A single leucine, on one strand of the target, formed the hub of this binding site, with a cysteine-rich strand contributing another part of the surface. The target was an AraC-type arabinose-binding/dimerisation domain-containing protein from a marine sediment metagenome, possibly just one domain of it. The binder was a helical miniprotein of 76 residues.

Target sequence: MGLYRKRPVMVEAEQFWPEKRPWPKPVACCCICQQTTYNVTTIHGQLTLVVPGDWIIVEPDGIHAYPCKPDIFEATYEAAEAAKPAEKPKGWRA

Starting binder: SRYDEYYRRIENAKSKEEAFSIFREFLLSNGVSEKEIRKARRMQEEQARRLGPSEKKQLKLLKQMHKQIIEAFRNN

Predicted structure:
């Protein structure tokens, strides 16, 4: 058993608000049940419901995505410019 | 139940056209107008085409959409 740090990965993400156009490209809607619902398709092919305020984290193909709740997104993601100075591992050079 | 039967028929469909034919029958039986059915089909096809040209992937997604809508009617 060892201690490891995962290398950071940049993601493309956008918070979803139905009234703000254009929507994140992976987001679609369904309107048959007299209720508007929104969804994305995950990389595993699963149709997943999303709600207003969810962050849409876009897969590299620009087609698939997964949702992240706003409180979780804010706790676990930071803007790439803010992340760049911290991306350099301290131990690599030593 | 009739919902379970439609669910089973959708799951067993071998083509997009077969799946839509079964789904259309379901929607008509629940009083959805032809106009609304055509609109729903256009929207679902557009979403499925975003996955790319794979007919198998598109059909798999369409079945998920159809089944979710059937469940919404059951739980009404």
């Amino acid at each position: 058993m060892g201690l490891y740090r995962k290398r950071p990965v940049m993601v493309e993400a956008e918070q979803f608000w139905p009234e703000k156009r254009p929507w994140p490209k992976p987001v679609a809607c369904c309107c048959i049940c007299q209720q508007t619902t929104y969804n994305v398709t995950t990389i595993h092919g699963q149709l997943t419901l999303v709600v207003p305020g969810d962050w849409i984290i876009v897969e590299p193909d620009g087609i698939h995505a997964y949702p992240c709740k706003p409180d979780i997104f804010e706790a676990t993601y930071e803007a790439a410019e803010a992340a760049k100075p911290a991306e350099k591992p301290k131990g690599w050079r030593a | 139940s009739r919902y379970d039967e439609y669910y089973r028929r959708i799951e067993n469909a071998k083509s997009k056209e077969e799946a839509f034919s079964i789904f259309r029958e379901f929607l008509l039986s629940n009083g959805v107008s032809e106009k609304e059915i055509r609109k729903a089909r256009r929207m679902q096809e557009e979403q499925a085409r975003r996955l790319g040209p794979s007919e198998k992937k598109q059909l798999k997604l369409l079945k998920q959409m159809h089944k979710q809508i059937i469940e919404a009617f059951r739980n009404n």

All structures and binding effects were computed, by evaluating modelled interfaces, and none was measured.

At the outset, the binder's fourth helix gathered Leu61, Gln64, Met65 and Gln68 around that leucine, target Leu47. Binder Phe23, Ala40 and Ile69 met target Ile32, while Gln47 and Arg50 on the third helix supplied hydrogen bonds. Each candidate was built from, and compared with, the best design so far, called the baseline.

## Candidate 1: position 64

The model suggested that changing glutamine 64 to threonine left affinity lower than before. The binder's glutamine had hydrogen-bonded to target Gln46 and the backbone of Gly45 and Leu47. Threonine is polar but short, and probably could not span that distance, although the variant could not be placed reliably. The replacement was dropped.

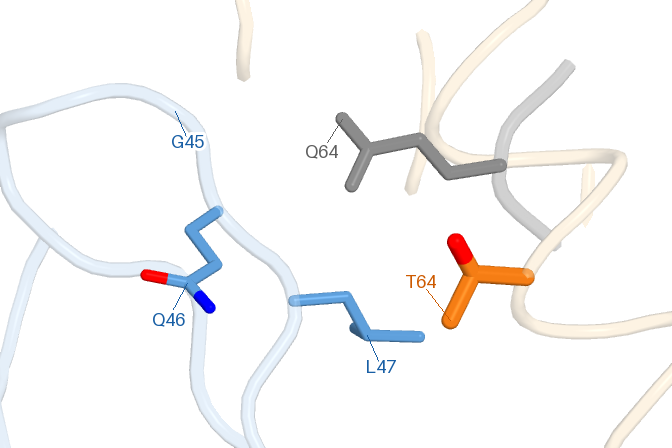
Glutamine 64 to threonine beside target Gly45, Gln46 and Leu47, with the old side chain gray, the new one orange and target residues blue. The close-ups each come from a single predicted structure, whose polar contacts are dashed; a bond that most other predictions lack is treated as absent in the text.

## Candidate 2: position 61

Leucine 61 to glutamine was predicted to be unfavorable for binding. This fourth-helix leucine had rested against target Leu47, and a polar amide is likely a poor partner for that hydrocarbon side chain. No dependable complex emerged, and leucine stayed.

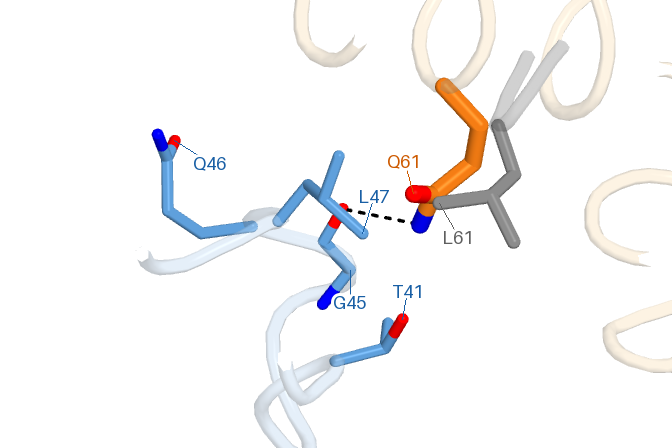
Leucine 61 to glutamine, with target Thr41, Gly45, Gln46 and Leu47.

## Candidate 3: position 44

In silico, the glutamine 44 to methionine variant declined in affinity relative to the baseline. The third-helix glutamine had only grazed target Ile32, and the variant's position was uncertain. So faint a contact did not explain the loss. Glutamine was retained.

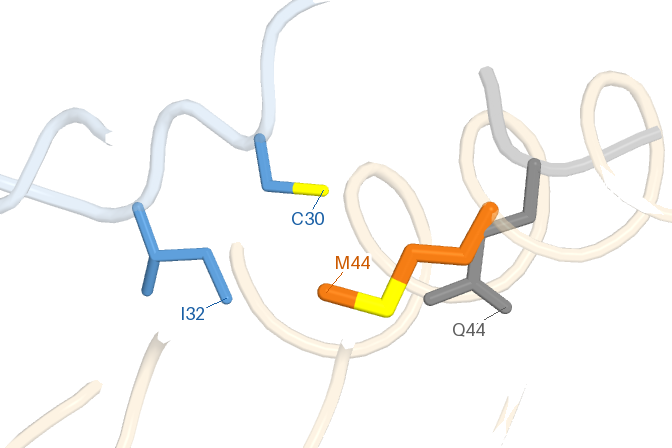
Glutamine 44 to methionine, with target Cys30 and Ile32.

## Candidate 4: positions 23 and 50

Changing phenylalanine 23 to isoleucine and arginine 50 to glutamine lowered modelled affinity. The second-helix phenylalanine had lain against target Ile32, and the arginine had donated hydrogen bonds to the backbone of target Lys25 and Val27. Both new side chains had less reach, so either might have been responsible. The binding mode was unresolved, and neither was kept.

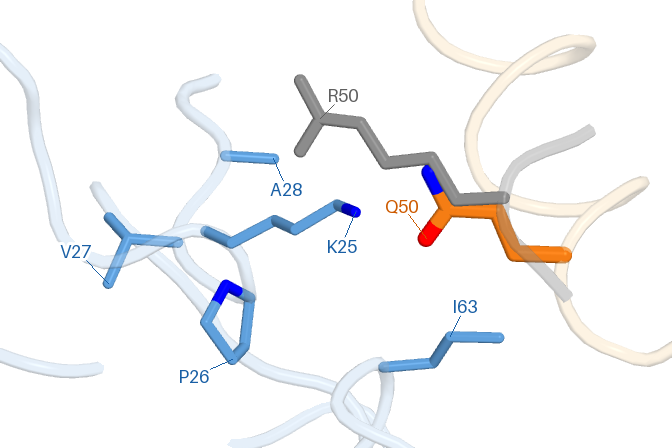
Arginine 50 to glutamine, with target Lys25, Pro26, Val27, Ala28 and Ile63.

## Candidate 5: position 52

Glycine 52 to glutamine was strongly favorable for predicted binding. The glycine, in the loop after the third helix, had lacked any lasting contact, and glutamine merely brushed target Thr41 and Gly45.

More changed nearby. Binder Leu51 gained contact with target Ile63 and a backbone hydrogen bond to His64, and binder Leu61 reached Thr41. Meanwhile, binder Met43 left target Cys29, and Arg50 lost its bond to Lys25. Replacing a flexible glycine may have settled the loop and seated its neighbors better. This candidate became the baseline.

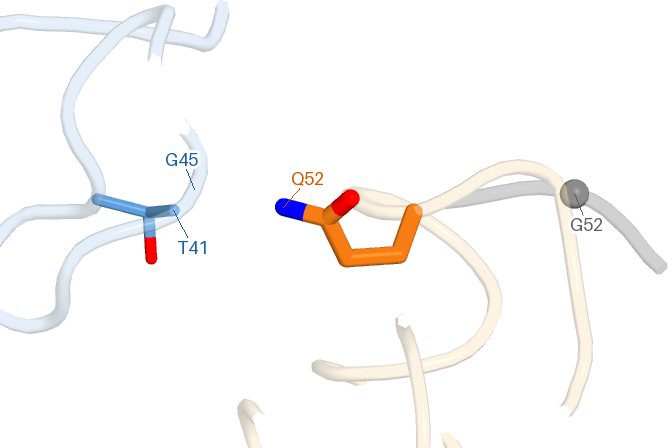
Glycine 52 to glutamine near target Thr41 and Gly45, with the old binder superimposed on the new pose.

## Candidate 6: positions 47 and 64

With glutamine 47 to isoleucine and glutamine 64 to arginine, computed affinity fell far below the baseline. Binder Gln47 had hydrogen-bonded to target Asn39, which isoleucine's side chain cannot do. Gln64 had bonded to the target's backbone with an amide that both donates and accepts, whereas arginine's longer side chain only donates. Either loss could have mattered. No credible complex was found, and both glutamines stayed.

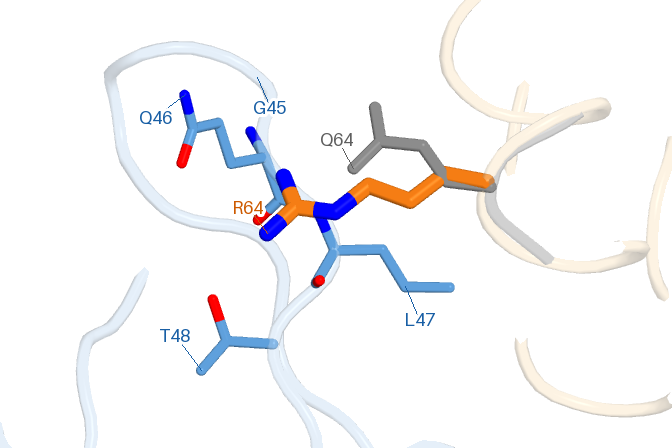
Glutamine 64 to arginine near target Gly45, Gln46, Leu47 and Thr48, with the variant superimposed on the earlier pose.

## Candidate 7: positions 28 and 51

The model suggested that leucine 28 to arginine with leucine 51 to phenylalanine raised affinity. Position 28, on the second helix, stayed clear of the target throughout. At the end of the third helix, Phe51 kept the leucine's contacts with target Thr41 and Ile63 and its backbone bond to His64, while exchanging packing against His64 for Pro26. Binder Arg50 also regained its bond to Lys25.

Aromatic rings often sit well against proline, making Phe51 a plausible contributor, but the replacements were not tested separately. Both were carried forward.

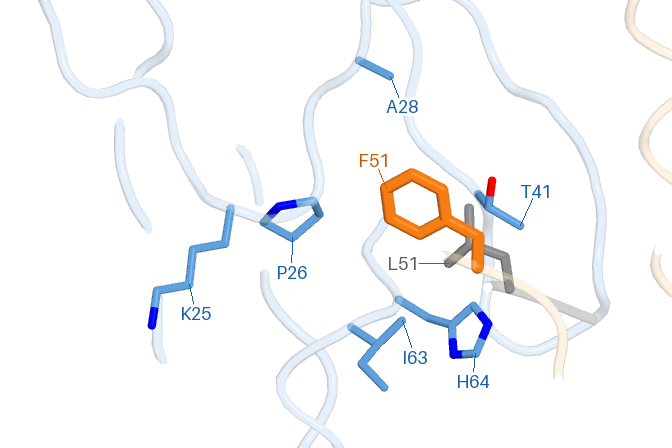
Leucine 51 to phenylalanine, with target Lys25, Pro26, Ala28, Thr41, Ile63 and His64.

## Candidate 8: positions 40 and 68

Alanine 40 to methionine with glutamine 68 to valine was predicted to be highly unfavorable. Methionine, on the third helix, still touched target Ile32 as alanine had. Binder Gln68 had by now been nestling against target Leu47 and Leu49 and hydrogen-bonding to the Leu47 backbone; valine kept only the Leu49 contact. Losing that hold on Leu47 was a likely cost, though methionine's bulk may also have counted. Both were discarded.

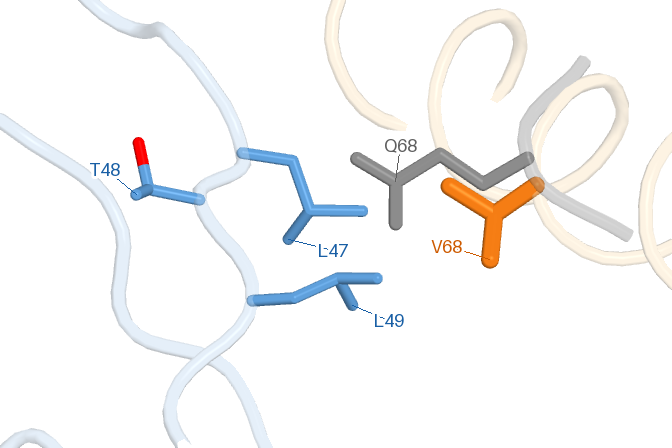
Glutamine 68 to valine, with target Leu47, Thr48 and Leu49.

## Candidate 9: positions 50 and 64

In silico, affinity dropped steeply with arginine 50 to phenylalanine and glutamine 64 to asparagine. A phenyl ring could not supply the arginine's hydrogen bond to the target's Lys25 backbone. Asparagine preserved the amide but was a carbon shorter, perhaps too short to reach target Gly45 and Leu47. With no trustworthy placement, these remained inferences, and the baseline stood.

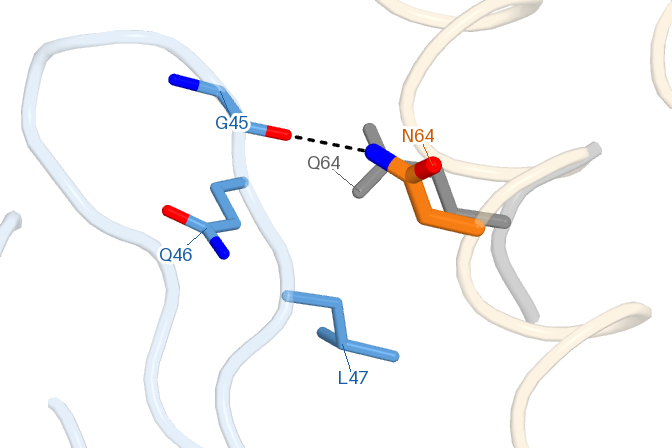
Glutamine 64 to asparagine, with target Gly45, Gln46 and Leu47.

## Candidate 10: positions 65 and 69

Changing methionine 65 to arginine and isoleucine 69 to valine left modelled affinity much lower. On the fourth helix, Arg65 still lay against target Leu47 and added a hydrogen bond to Asn39, while Val69 still met target Cys30 and Ile32. Binder Gln47, however, lost its own bond to Asn39 and turned to the Cys29 backbone, and Phe51 picked up target Ala28.

The new contacts thus brought no net benefit. Arginine may have displaced Gln47 and put charge in a nonpolar patch, or the smaller valine may have fitted loosely. Neither was adopted.

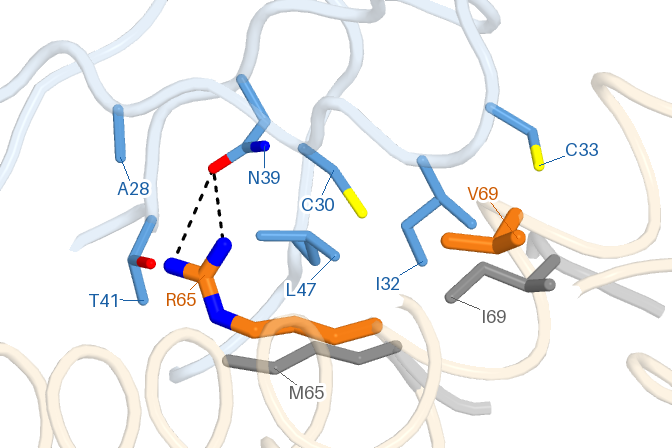
Methionine 65 to arginine and isoleucine 69 to valine, with target Ala28, Cys30, Ile32, Cys33, Asn39, Thr41 and Leu47.

## Candidate 11: position 27

Leucine 27 to phenylalanine was strongly unfavorable for computed binding. The second-helix leucine had leaned on target Ile32. A larger, rigid ring may have crowded that contact or the binder's own helices, though the model could not settle on a complex. Leucine remained.

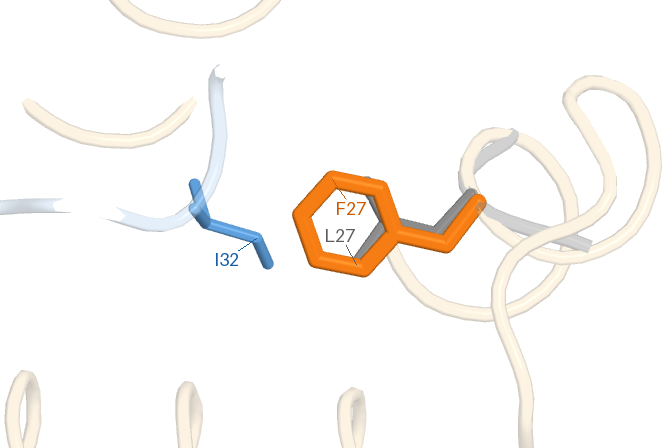
Leucine 27 to phenylalanine near target Ile32, with the variant superimposed on the earlier pose.

## Candidate 12: positions 47 and 51

Glutamine 47 to lysine with phenylalanine 51 to tyrosine gave a large decline in predicted affinity. Lysine put a charge where the neutral glutamine had touched target Ala28 and bonded to Asn39. Tyrosine added a hydroxyl to the ring that had sat among target Pro26, Thr41 and Ile63. Either might have been hard to accommodate. The variant's orientation was doubtful, and it was set aside.

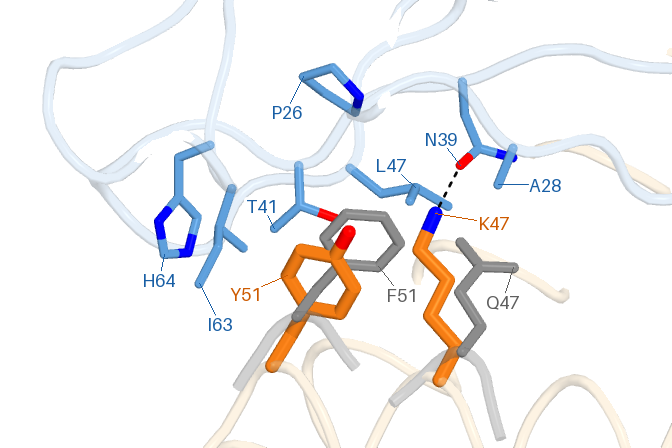
Glutamine 47 to lysine and phenylalanine 51 to tyrosine, with target Pro26, Ala28, Asn39, Thr41, Leu47, Ile63 and His64.

## Candidate 13: position 64

The model suggested that glutamine 64 to tyrosine left affinity far lower than before. A bulky ring presumably could not reproduce the amide's bonds to target Gly45, Gln46 and Leu47, and no reliable arrangement was obtained. Together with the threonine result, this pointed to a need for glutamine's particular length and chemistry, and glutamine stayed.

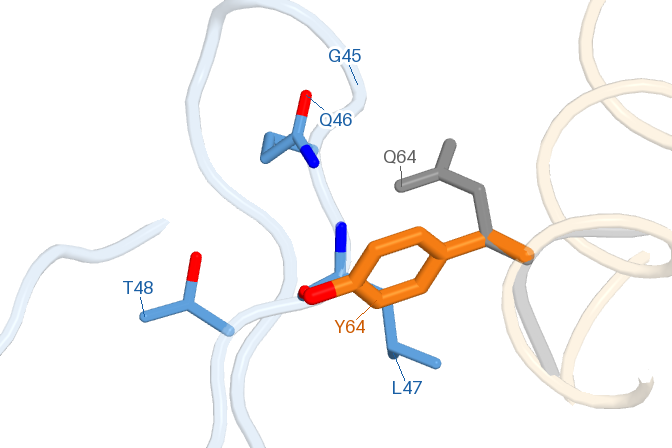
Glutamine 64 to tyrosine near target Gly45, Gln46, Leu47 and Thr48, with the variant superimposed on the earlier pose.

## Candidate 14: positions 51 and 72

Phenylalanine 51 to asparagine with alanine 72 to lysine was very unfavorable in the prediction. Small, polar asparagine probably could not cover target Pro26 and Ile63 as the ring had. Ala72, on the fourth helix, had made no persistent contact, but an effect of lysine could not be excluded. The complex was poorly defined, and both were dropped.

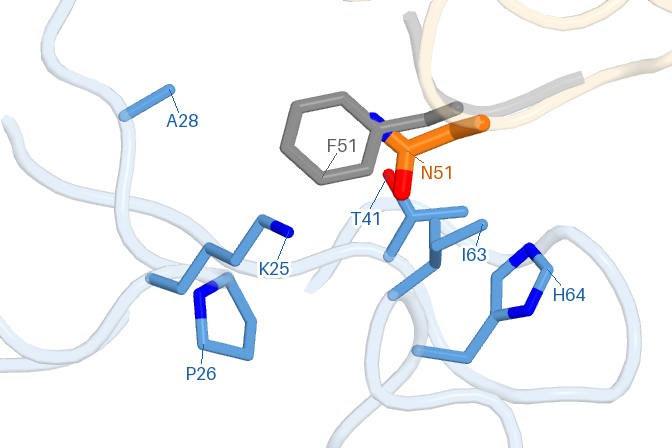
Phenylalanine 51 to asparagine, with target Lys25, Pro26, Ala28, Thr41, Ile63 and His64.

## Candidate 15: positions 51 and 61

In silico, the variant with phenylalanine 51 to arginine and leucine 61 to methionine fell far behind the baseline in affinity. Arginine brought charge to the largely nonpolar patch at target Pro26 and Ile63. Methionine stayed hydrophobic but lacked the branched shape that had fitted against target Thr41 and Leu47. Their effects could not be separated, the placement was unreliable, and neither was kept.

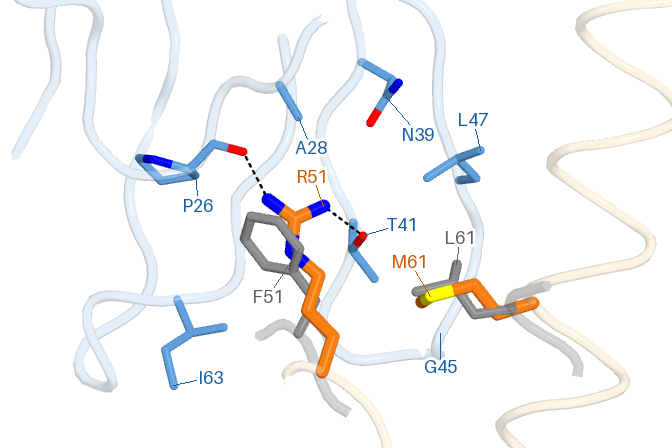
Phenylalanine 51 to arginine and leucine 61 to methionine, with target Pro26, Ala28, Asn39, Thr41, Gly45, Leu47 and Ile63.

## Candidate 16: positions 27 and 47

Changing leucine 27 to methionine and glutamine 47 to methionine sharply reduced modelled affinity. The first altered the shape presented to target Ile32, and the second removed the amide that had bonded to target Asn39. Either could explain the result, since no convincing complex was available to distinguish them. The baseline was unchanged.

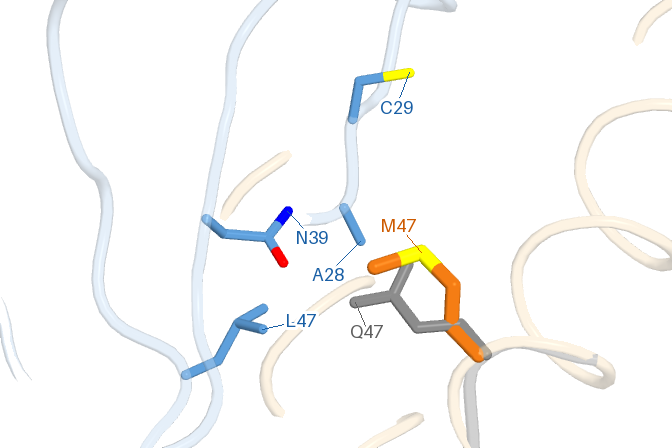
Glutamine 47 to methionine near target Ala28, Cys29, Asn39 and Leu47, with the variant superimposed on the earlier pose.

## Candidate 17: positions 39 and 45

Lysine 39 to arginine with glutamate 45 to leucine was predicted to be favorable. Neither original third-helix residue had engaged the target consistently. Arg39 just skimmed target Cys31, and Leu45 remained outside the interface, so the contacts did little to explain the gain. An effect on the helix itself was possible. Both entered the baseline.

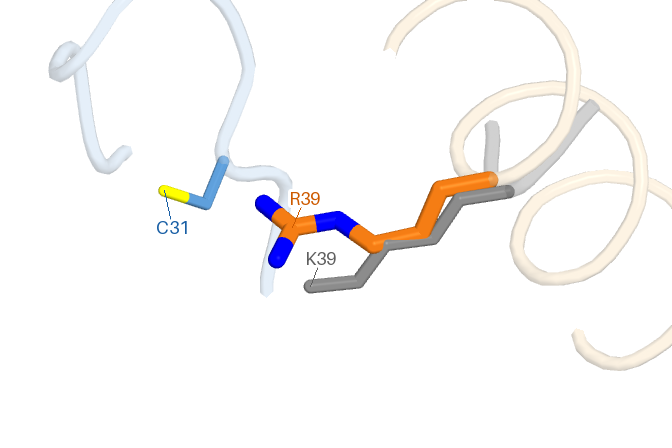
Lysine 39 to arginine, with target Cys31.

## Candidate 18: position 21

In silico, the serine 21 to alanine variant had affinity on par with the baseline. Neither side chain at this second-helix position maintained contact with the target, consistent with the lack of effect. Serine was retained.

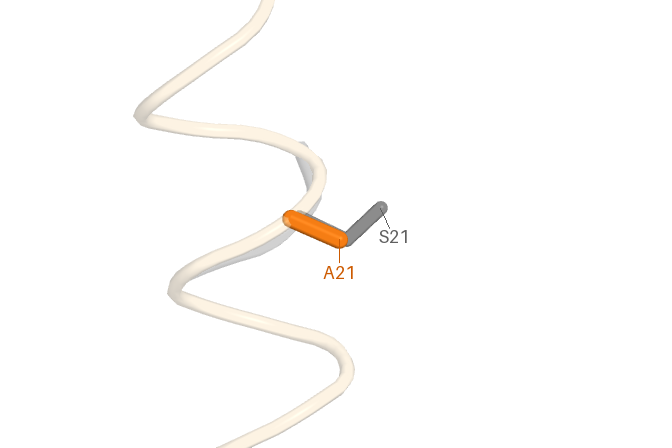
Serine 21 to alanine, with no target residue close enough to be drawn.

## The resulting design

Candidate 17 was the best overall, with a confidently modelled interface and predicted binding far stronger than at the start. It carried leucine 28 to arginine, lysine 39 to arginine, glutamate 45 to leucine, leucine 51 to phenylalanine and glycine 52 to glutamine.

Final binder: SRYDEYYRRIENAKSKEEAFSIFREFLRSNGVSEKEIRRARRMQLEQARRFQPSEKKQLKLLKQMHKQIIEAFRNN

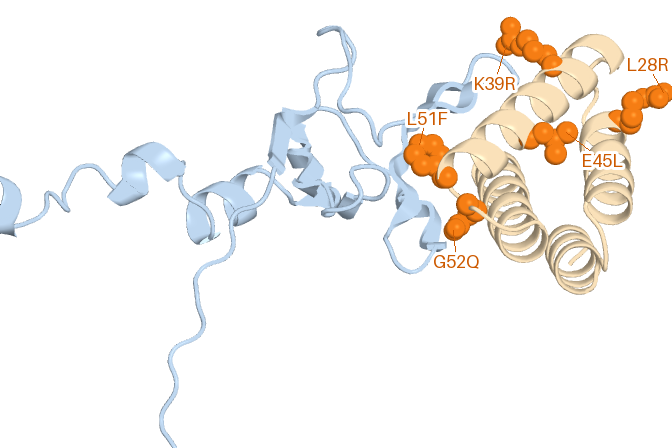
The whole final complex, with the target pale blue, the binder pale orange and the side chains that differ from the start as orange spheres.

Around target Leu47, the predictions favored nonpolar packing from binder Leu61 and Met65, combined with glutamines at 64 and 68 that hydrogen-bonded to the target's backbone. Gln64 was the best-supported requirement. Around target Pro26, Thr41 and Ile63, they favored a hydrophobic ring at binder position 51, followed by glutamine rather than glycine at 52. Binder Gln47 offered a neutral amide to target Asn39, and Arg50 a long donor to the Lys25 backbone. Along the cysteine-rich stretch, from Cys30 to Cys33, the final design presented nonpolar Val32, Ala40, Ile69 and Phe73.

The predictions argued against shortening or enlarging Gln64, making position 61 polar, or placing phenylalanine at 27 or methionine at 44. Less certainly, because the evidence came from paired replacements, they also disfavored polar or charged side chains at 51, charge at 65, and giving up the hydrogen-bonding residues at 47, 50 and 68.